Designing a nanobody against the RNA polymerase subunit Rpo11

The target is DNA-directed RNA polymerase subunit Rpo11 from a Thermoplasmatota archaeon.

Target sequence: MESNVLTNTSKQLELEVIDEDETLLNPLIQVLLTYDDVDYASVITKHPSAPSRILYLRLISGAKAKPTDLLKKAVKQVKKETETFKKELEKAFK

Starting nanobody, numbered sequentially like the target: QVQLVESGGGLVQAGGSLRLSCAASGITSGINIMAWYRQDPGKQRALVARIISNGRTVYDDSVKGRFTISRDNAKNTVHLQMNSLKPEDTAVYYCNAVLKNSTDWYWGQGTQVTVSS

The two are predicted to dock like this:
């Protein structure tokens, strides 16, 4: 996996992600959209056959957080949720 | 196919109220997020209000205290109660839905809200 920052301003982040599809990026978008400072977040596919996706994140005009910090927070939250689910599966498979 | 149908827009005098409604059909998996966006000519759509399946809401600062978003999960319907309307609220308002476990965004056709002074 490789990523390239295309845009990084106080209110917008565009991150090209190579060799990932919406399976990993969808949980991140869903979490980002629950944050108060997030205006819009989505995954863009330039070409159906291309291995890259663009993660787009835009904050509301009054946001105090940085886009990169919110993305890092979302990554940590997804990791925490995955670990919680793993623990529940381990309990169920005695 | 997923379809979103807005209603409730129109012309109203400043200080007045409107209630926007949006019904989603063709839903095969749950809807995580429903929202209202507005678009001014020549600009990107901007968030007005969002409501998540757990009931949490997000509002743009310019509408806090005046607008209330609500949803009916059984009917896949979202509403925007717009009170104390100002001429600055004039825009096309779009309903938006994001399904669970999907990156696909669904948009309605838009409904015009016009607030006269």
């Amino acid at each position: 996996m490789e990523s390239n920052v295309l845009t990084n301003t106080s209110k917008q982040l565009e991150l090209e992600v190579i060799d990932e599809d919406e399976t990993l990026l969808n949980p991140l978008i869903q979490v980002l959209l629950t944050y108060d400072d997030v205006d819009y977040a989505s995954v863009i596919t330039k070409h159906p056959s291309a291995p890259s996706r663009i993660l787009y994140l835009r904050l509301i005009s009054g946001a105090k957080a940085k886009p990169t910090d919110l993305l890092k927070k979302a990554v940590k939250q997804v990791k925490k949720e995955t670990e919680t689910f793993k623990k529940e599966l381990e309990k169920a498979f005695k | 196919q997923v379809q979103l149908v807005e209603s409730g827009g129109g012309l109203v005098q400043a200080g007045g109220s409107l209630r926007l409604s949006c019904a989603a059909s063709g839903i095969t998996s749950g809807i995580n997020i429903m929202a209202w966006y507005r678009q001014d000519p020549g600009k990107q759509r901007a968030l007005v209000a969002r409501i998540i399946s757990n009931g949490r809401t997000v509002y743009d600062d310019s509408v806090k205290g005046r607008f209330t978003i609500s949803r009916d999960n059984a009917k896949n319907t979202v509403h925007l109660q717009m009170n104390s309307l100002k001429p600055e609220d004039t825009a096309v308002y779009y309903c938006n839905a994001v399904l669970k476990n999907s990156t696909d965004w669904y948009w309605g056709q838009g409904t015009q809200v016009t607030v006269s002074s």

All structures and all changes in binding described here come from computation, not from measurement.

The first mutant carries N101R in CDR3 of the nanobody, and the edit is predicted to be neutral. Neither the starting design nor the mutant settles into a reliable position on the target, so there are no contacts to compare. The starting design remains the template, the best design so far and the one to which new edits are made.

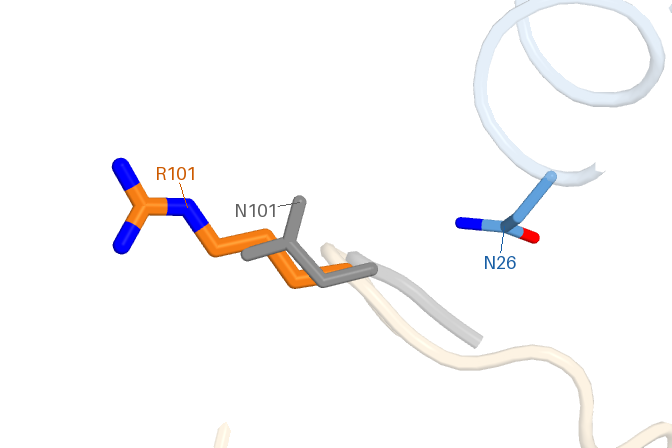
The N101R edit with target N26, showing the old side chain in gray, the new one in orange and the target in blue. Throughout, dashed lines are the polar contacts of just the one model drawn; the text goes by what most predictions agree on, which may be fewer bonds.

With I52E in CDR2 and S102R and W105N in CDR3, predicted affinity decreases. Two hydrophobic side chains become polar and a small one becomes large and charged. The binding mode is still uncertain, so contacts cannot explain the loss, and the edits are discarded.

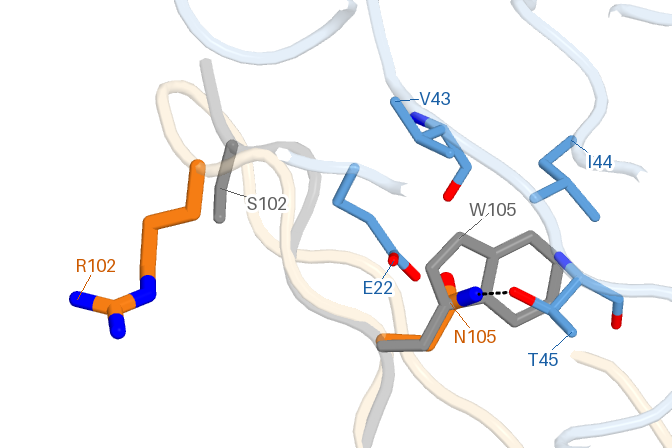
W105N and S102R with target E22, V43, I44 and T45, the old binder laid onto the new pose.

N32Q, in CDR1, is predicted to be deleterious. It keeps the amide and lengthens the side chain by one methylene. With no trustworthy placement before or after, the cause is unclear, and the template stays as it is.

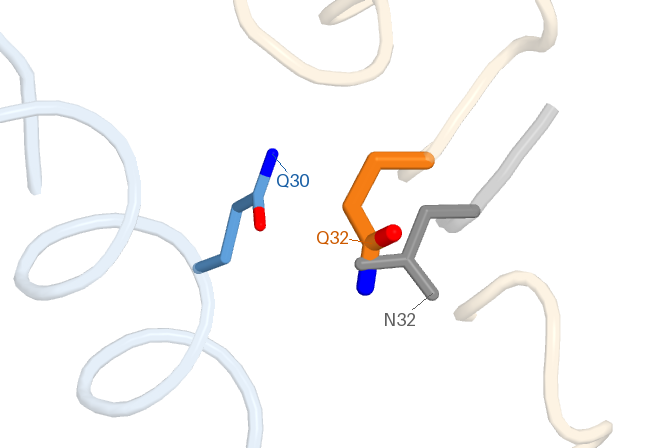
The N32Q edit with target Q30.

The next mutant combines R56K and V58I in CDR2, and predicted affinity increases. A defined complex now emerges. The nanobody's K56 donates a hydrogen bond to the backbone of target T34 and forms a salt bridge with target D36, while its I58 rests against the same two residues. Here a target helix ends and runs into an acidic loop, a setting that plausibly suits a positive charge with a nonpolar neighbor. The gain cannot be divided between the edits, and both enter the template.

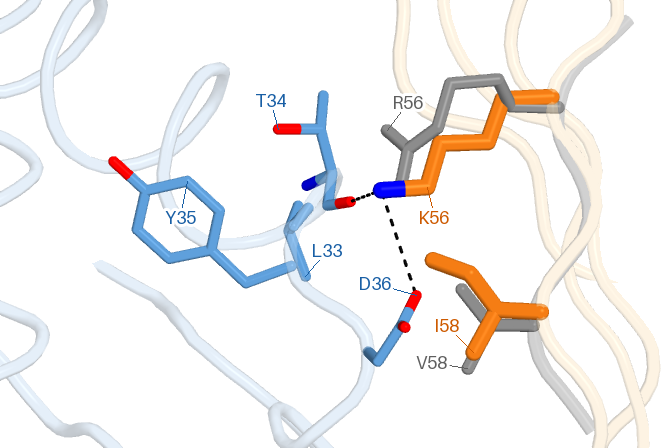
V58I and R56K with target L33, T34, Y35 and D36.

R50F, also in CDR2, is predicted to be strongly deleterious. In the template, R50 hydrogen bonds to the backbone of target L33, V38 and D39 and lies against the side chain of target L33. Its guanidinium group can donate to several carbonyl oxygens at once, whereas a phenyl ring has no such donors. The mutant has no dependable binding mode, which suggests that this network anchors the complex. R50 is retained.

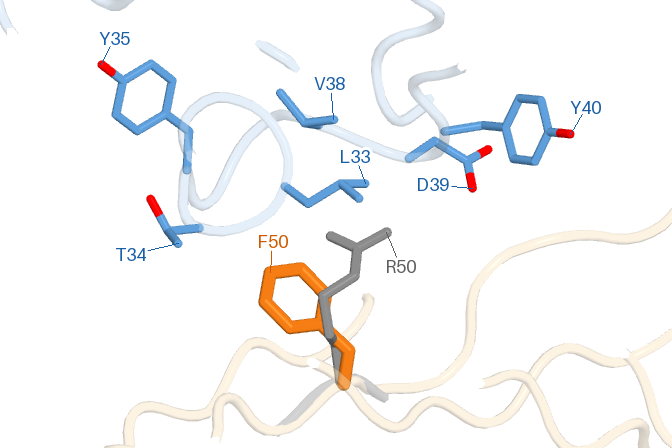
R50F laid onto the earlier design's pose, with target L33, T34, V38 and D39.

Predicted affinity decreases sharply when I33M in CDR1, K56W in CDR2 and W105Y in CDR3 are made together. The template's I33 touches target L33, and its W105 covers target L33, Y40, A41 and S42 while hydrogen bonding to the backbone of A41. Tryptophan at nanobody position 56 cannot reproduce the salt bridge to target D36. That is one possible cause, but the mutant cannot be placed with confidence and no edit is tested alone. None is kept.

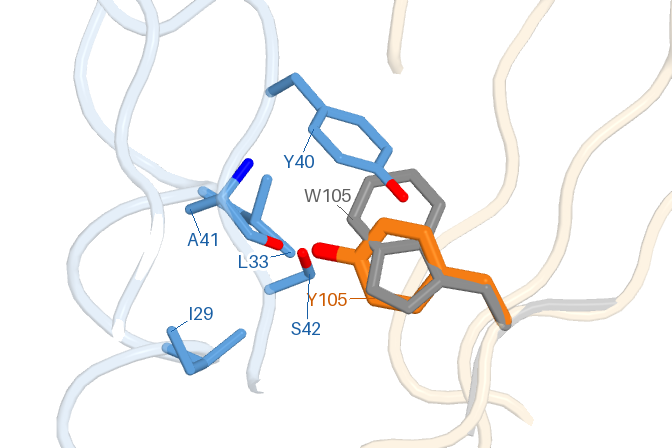
W105Y laid onto the earlier design's pose, with target L33, Y40, A41 and S42.

The combination of N32F and I33L in CDR1 with K100S in CDR3 is predicted to be beneficial. At nanobody position 32, a hydrogen bond to target Q30 gives way to packing against that residue. The new leucine meets target L33, as the isoleucine did. Where K100 made no lasting contact, S100 hydrogen bonds to target Q30 through its backbone, although the nanobody's R50 loses its packing against target L33. A closer fit along the target helix may explain the gain, but no single edit can be credited. All three join the template.

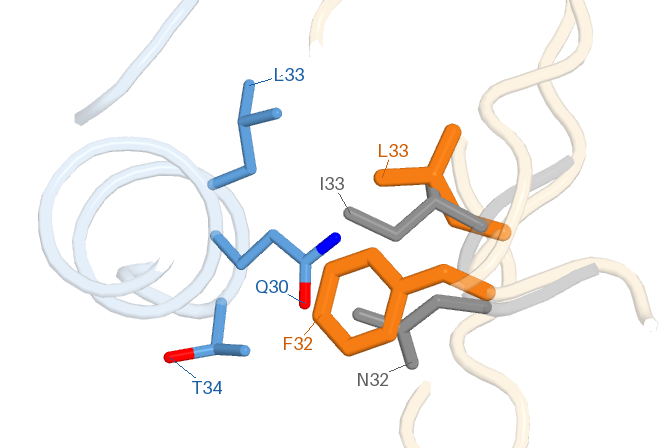
N32F and I33L with target Q30, L33 and T34.

For I58Y in CDR2 with T103N in CDR3, the model gives a large decrease in affinity, and the complex is no longer well defined. The template's I58 fits against target T34 and D36, and its T103 both touches and hydrogen bonds to target N26. Tyrosine may be too bulky for the first site, or asparagine the wrong shape for the second. The template is unchanged.

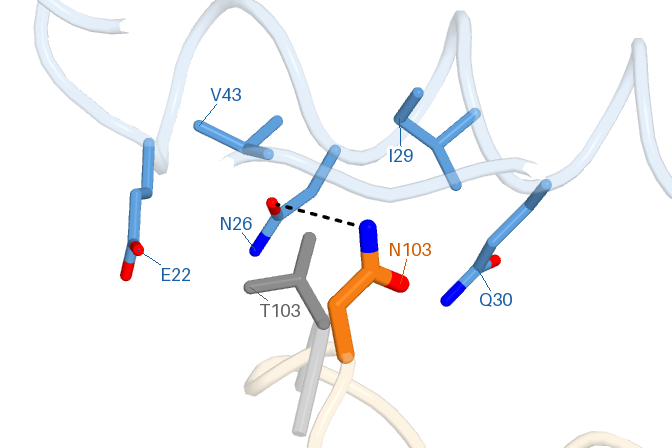
The T103N edit with target N26, I29, Q30 and V43.

T103V alone is predicted to be neutral. Valine has nearly the shape of threonine, with a methyl in place of the hydroxyl. It gives up the hydrogen bond to target N26 but stays against that residue and also reaches target I29. The hydroxyl therefore seems dispensable, perhaps because nonpolar contact compensates for it. With no clear gain, T103 stays.

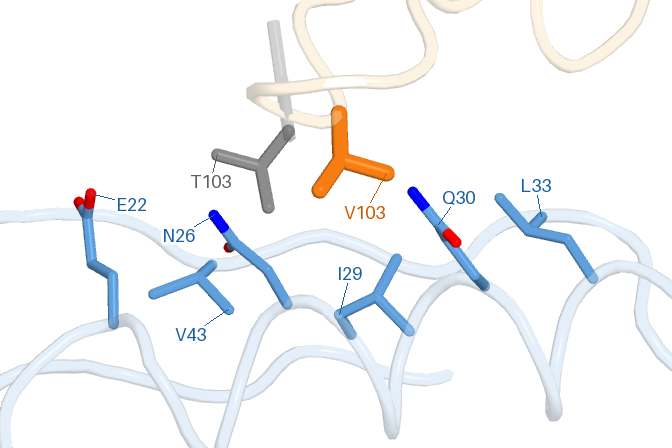
The T103V edit with target N26, I29, Q30 and V43.

A mutant bearing F32Q, R50H and I58K is predicted to be highly deleterious and has no reliable docking position. The edits replace the ring against target Q30, shorten the side chain that reaches the backbone of target L33, V38 and D39, and put a charge where isoleucine met target T34 and D36. Given the result for R50F, losing the arginine may be enough, though the other edits could contribute. All are dropped.

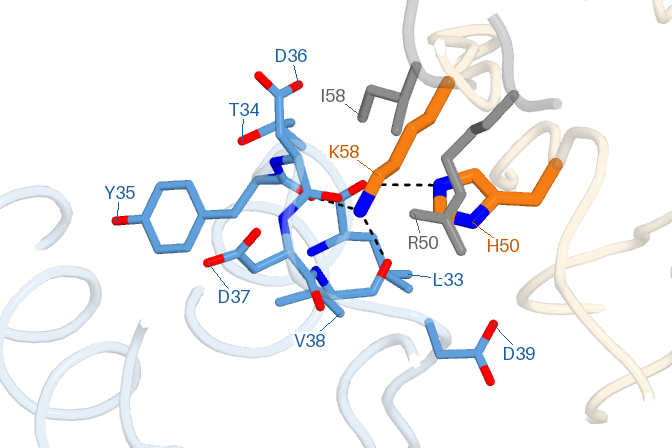
I58K and R50H with target L33, T34, D36, V38 and D39.

F32P by itself causes a steep decrease in predicted affinity. The template's F32 lies against target Q30, while the mutant finds no convincing fit. Proline removes the aromatic ring, but it also restricts the backbone and lacks an amide hydrogen. Since asparagine supported a defined complex here earlier, distortion of CDR1 is a likelier cause than loss of the ring alone. F32 is kept.

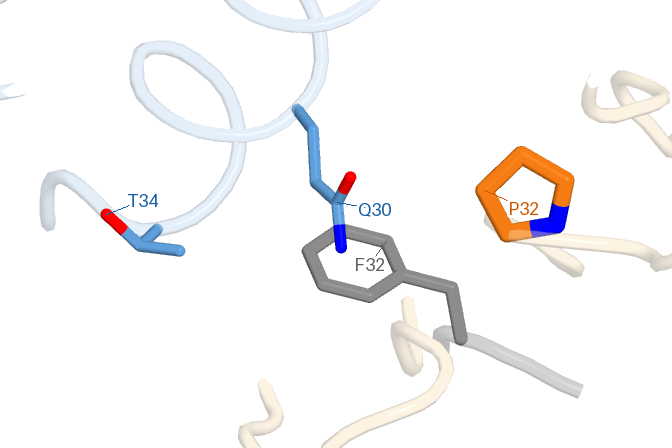
The F32P edit with target Q30 and T34.

With W105H in CDR3, predicted affinity increases. Histidine preserves what tryptophan did, contacting target L33 and Y40 and hydrogen bonding to the backbone of A41 on a target strand. The differences lie elsewhere. The nanobody's F32 now reaches target T34, its framework Y37 meets target Y40, and its R50 regains contact with target L33. Meanwhile, hydrogen bonds are lost from nanobody Q44, S100 and T103 to target R58, Q30 and N26, respectively. The smaller ring may let the surrounding surfaces settle together more closely, outweighing those losses. This mutant becomes the template.

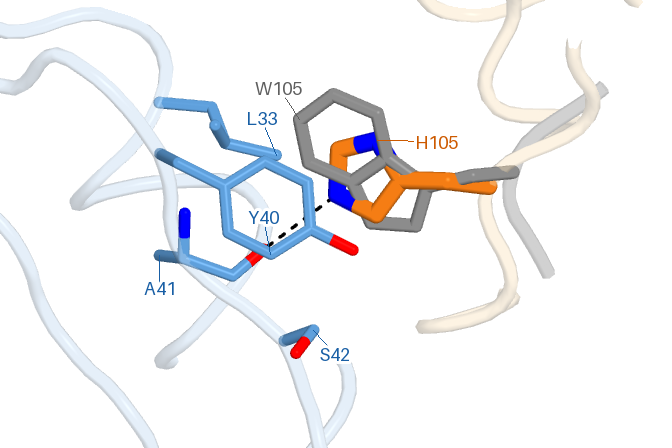
The W105H edit with target L33, Y40, A41 and S42.

The CDR3 edits N101Y, T103G and H105Q are together predicted to be deleterious. N101 made a backbone hydrogen bond to target N26, whereas Y101 only grazes target Q30. T103 nestled against target N26, I29 and V43, but glycine just brushes N26 and Q30. Q105 keeps the bond to the backbone of target A41 and both touches and hydrogen bonds to target Y40, yet no longer contacts target L33. Nanobody Y37 also parts from target Y40, and nanobody S102 loses its backbone bond to target Q30. Reduced packing is a reasonable explanation for the combined result, and the template stands.

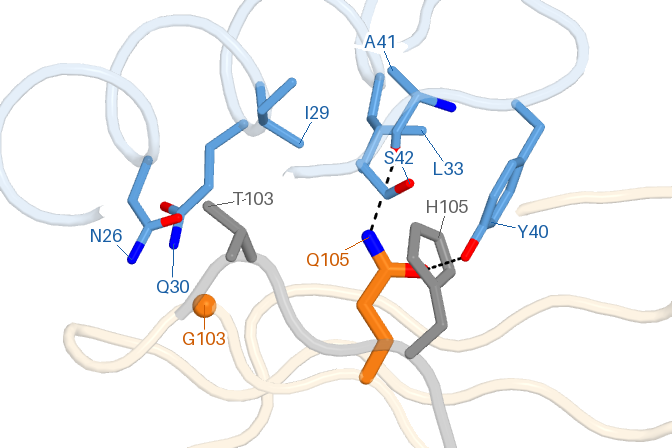
H105Q and T103G with target N26, I29, L33, Y40 and A41.

L99G with S102T, both in CDR3, leaves predicted affinity essentially unchanged. Each position hydrogen bonds to target Q30 through its backbone, before and after the edits. Such bonds need no particular side chain, which probably explains why even removing a leucine is tolerated. Neither edit is carried forward.

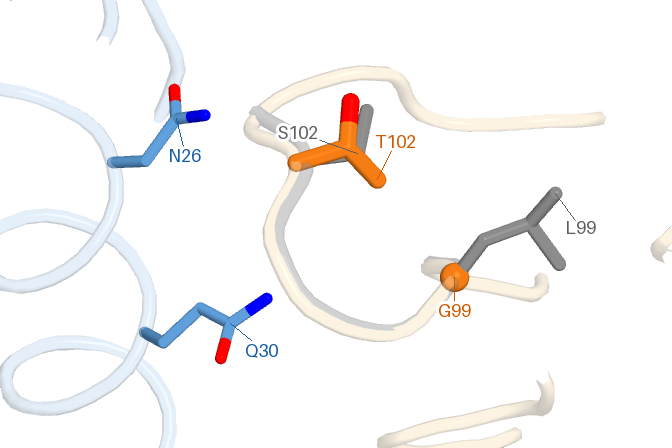
S102T and L99G with target N26 and Q30.

Together, F32Y, R50E and N101Y are predicted to be severely deleterious, leaving the binding mode unresolved. The template's F32 contacts target Q30 and T34, and its N101 bonds through the backbone to target N26. The main suspect, however, is nanobody position 50, where glutamate would present negatively charged acceptors to the backbone carbonyls that arginine satisfied. The edits are not separated, and all are discarded.

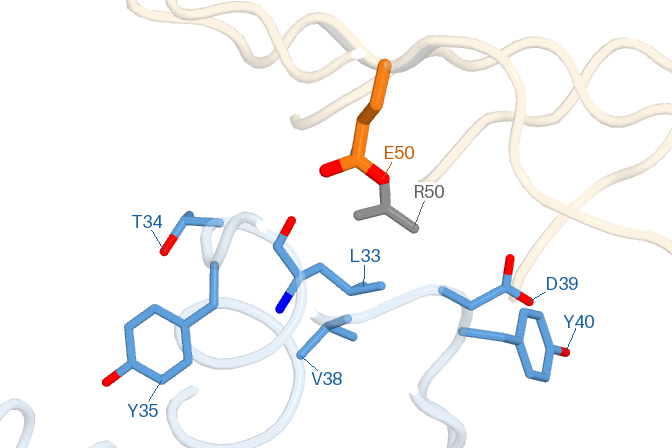
R50E laid onto the earlier design's pose, with target L33, T34, V38 and D39.

Predicted affinity decreases greatly for R50Y with T103W and H105F, and no credible complex is obtained. Besides removing the arginine's network, the edits put a very large ring where threonine fitted against target N26, I29 and V43. Phenylalanine also lacks the ring nitrogen with which histidine or tryptophan can bond to the backbone of target A41. Any of these changes could matter, and the template is retained.

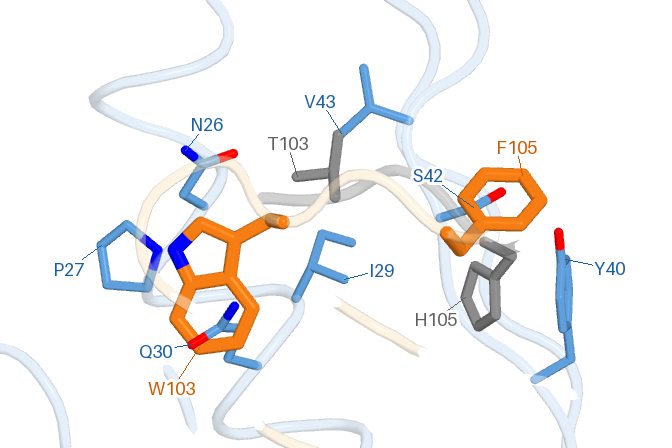
T103W and H105F with target N26, I29, Y40 and V43.

The single CDR2 edit I58A is predicted to be deleterious. Isoleucine lay against target T34 and D36, while alanine makes only a glancing contact with D36. The effect spreads: nanobody F32 and I52 lose touch with target T34, and the salt bridge from nanobody K56 to target D36 disappears. A restored backbone bond from nanobody S100 to target Q30 does not offset this. I58 appears to support its neighbors as well as making its own contacts, and it stays.

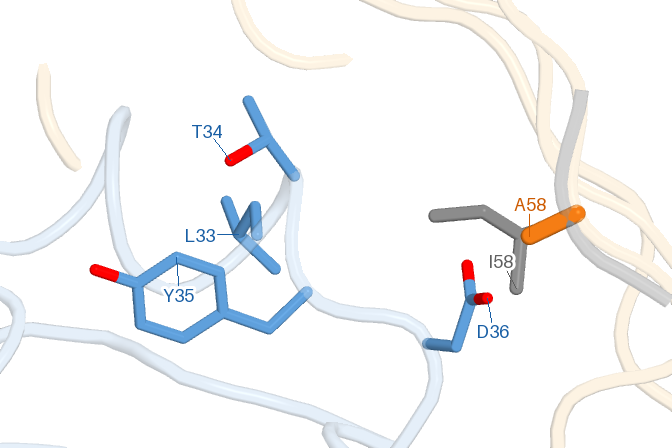
The I58A edit with target L33, T34, Y35 and D36.

F32L in CDR1, combined with S102Y and T103S in CDR3, is predicted to be neutral. L32 keeps the contact with target Q30 but not with T34, and Y102 preserves the backbone bond to target Q30. S103 still meets target N26, I29 and V43, and adds a hydrogen bond to N26. Elsewhere, nanobody V98 gains contact with target L33, and nanobody N101 a backbone bond to target Q30. The gains and losses seem to balance, and the template is not replaced.

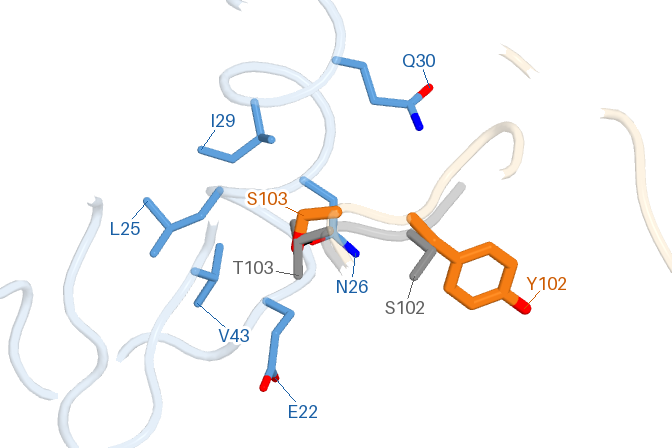
T103S and S102Y with target N26, I29, Q30 and V43.

The best design overall is thus the template established by W105H, which carries N32F, I33L, R56K, V58I, K100S and W105H. Its predicted affinity is far higher than that of the start, although confidence in the modelled interface is only moderate.

Final sequence: QVQLVESGGGLVQAGGSLRLSCAASGITSGIFLMAWYRQDPGKQRALVARIISNGKTIYDDSVKGRFTISRDNAKNTVHLQMNSLKPEDTAVYYCNAVLSNSTDHYWGQGTQVTVSS

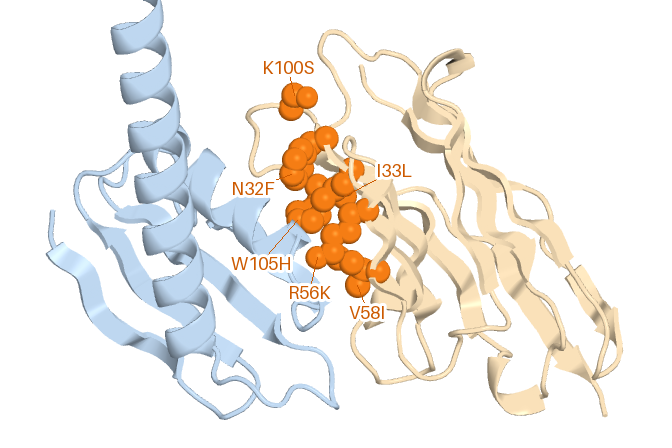
The whole final complex, with the target in pale blue, the nanobody in pale orange and side chains that differ from the start as orange spheres.

On this target, the predictions favor a binder that covers the helix from N26 to T34, the following loop and the strand from D39 to V43. They most clearly favor arginine at nanobody position 50, donating hydrogen bonds to the backbone of target L33, V38 and D39. Beside it, isoleucine at 58 packs against target T34 and D36 and appears to steady the salt bridge from lysine at 56. Histidine is preferred to tryptophan at 105, where a compact ring with a hydrogen bond donor meets target L33, Y40 and A41. The nanobody's framework Y37 and W107 add contact with target Y40, though neither is varied.

The predictions allow more freedom elsewhere in the nanobody. Phenylalanine or leucine at 32 and leucine at 33 suit the target helix, with support only from combined edits. Position 103 accepts a small side chain such as threonine, valine or serine, while 99 and 102 bind through their backbones and tolerate substitution. The predictions argue against replacing R50, trimming I58 to alanine or placing proline at 32. Less certainly, since the evidence comes from multiple edits, they also disfavor large aromatic residues at 56, 58 and 103, and glycine at 103.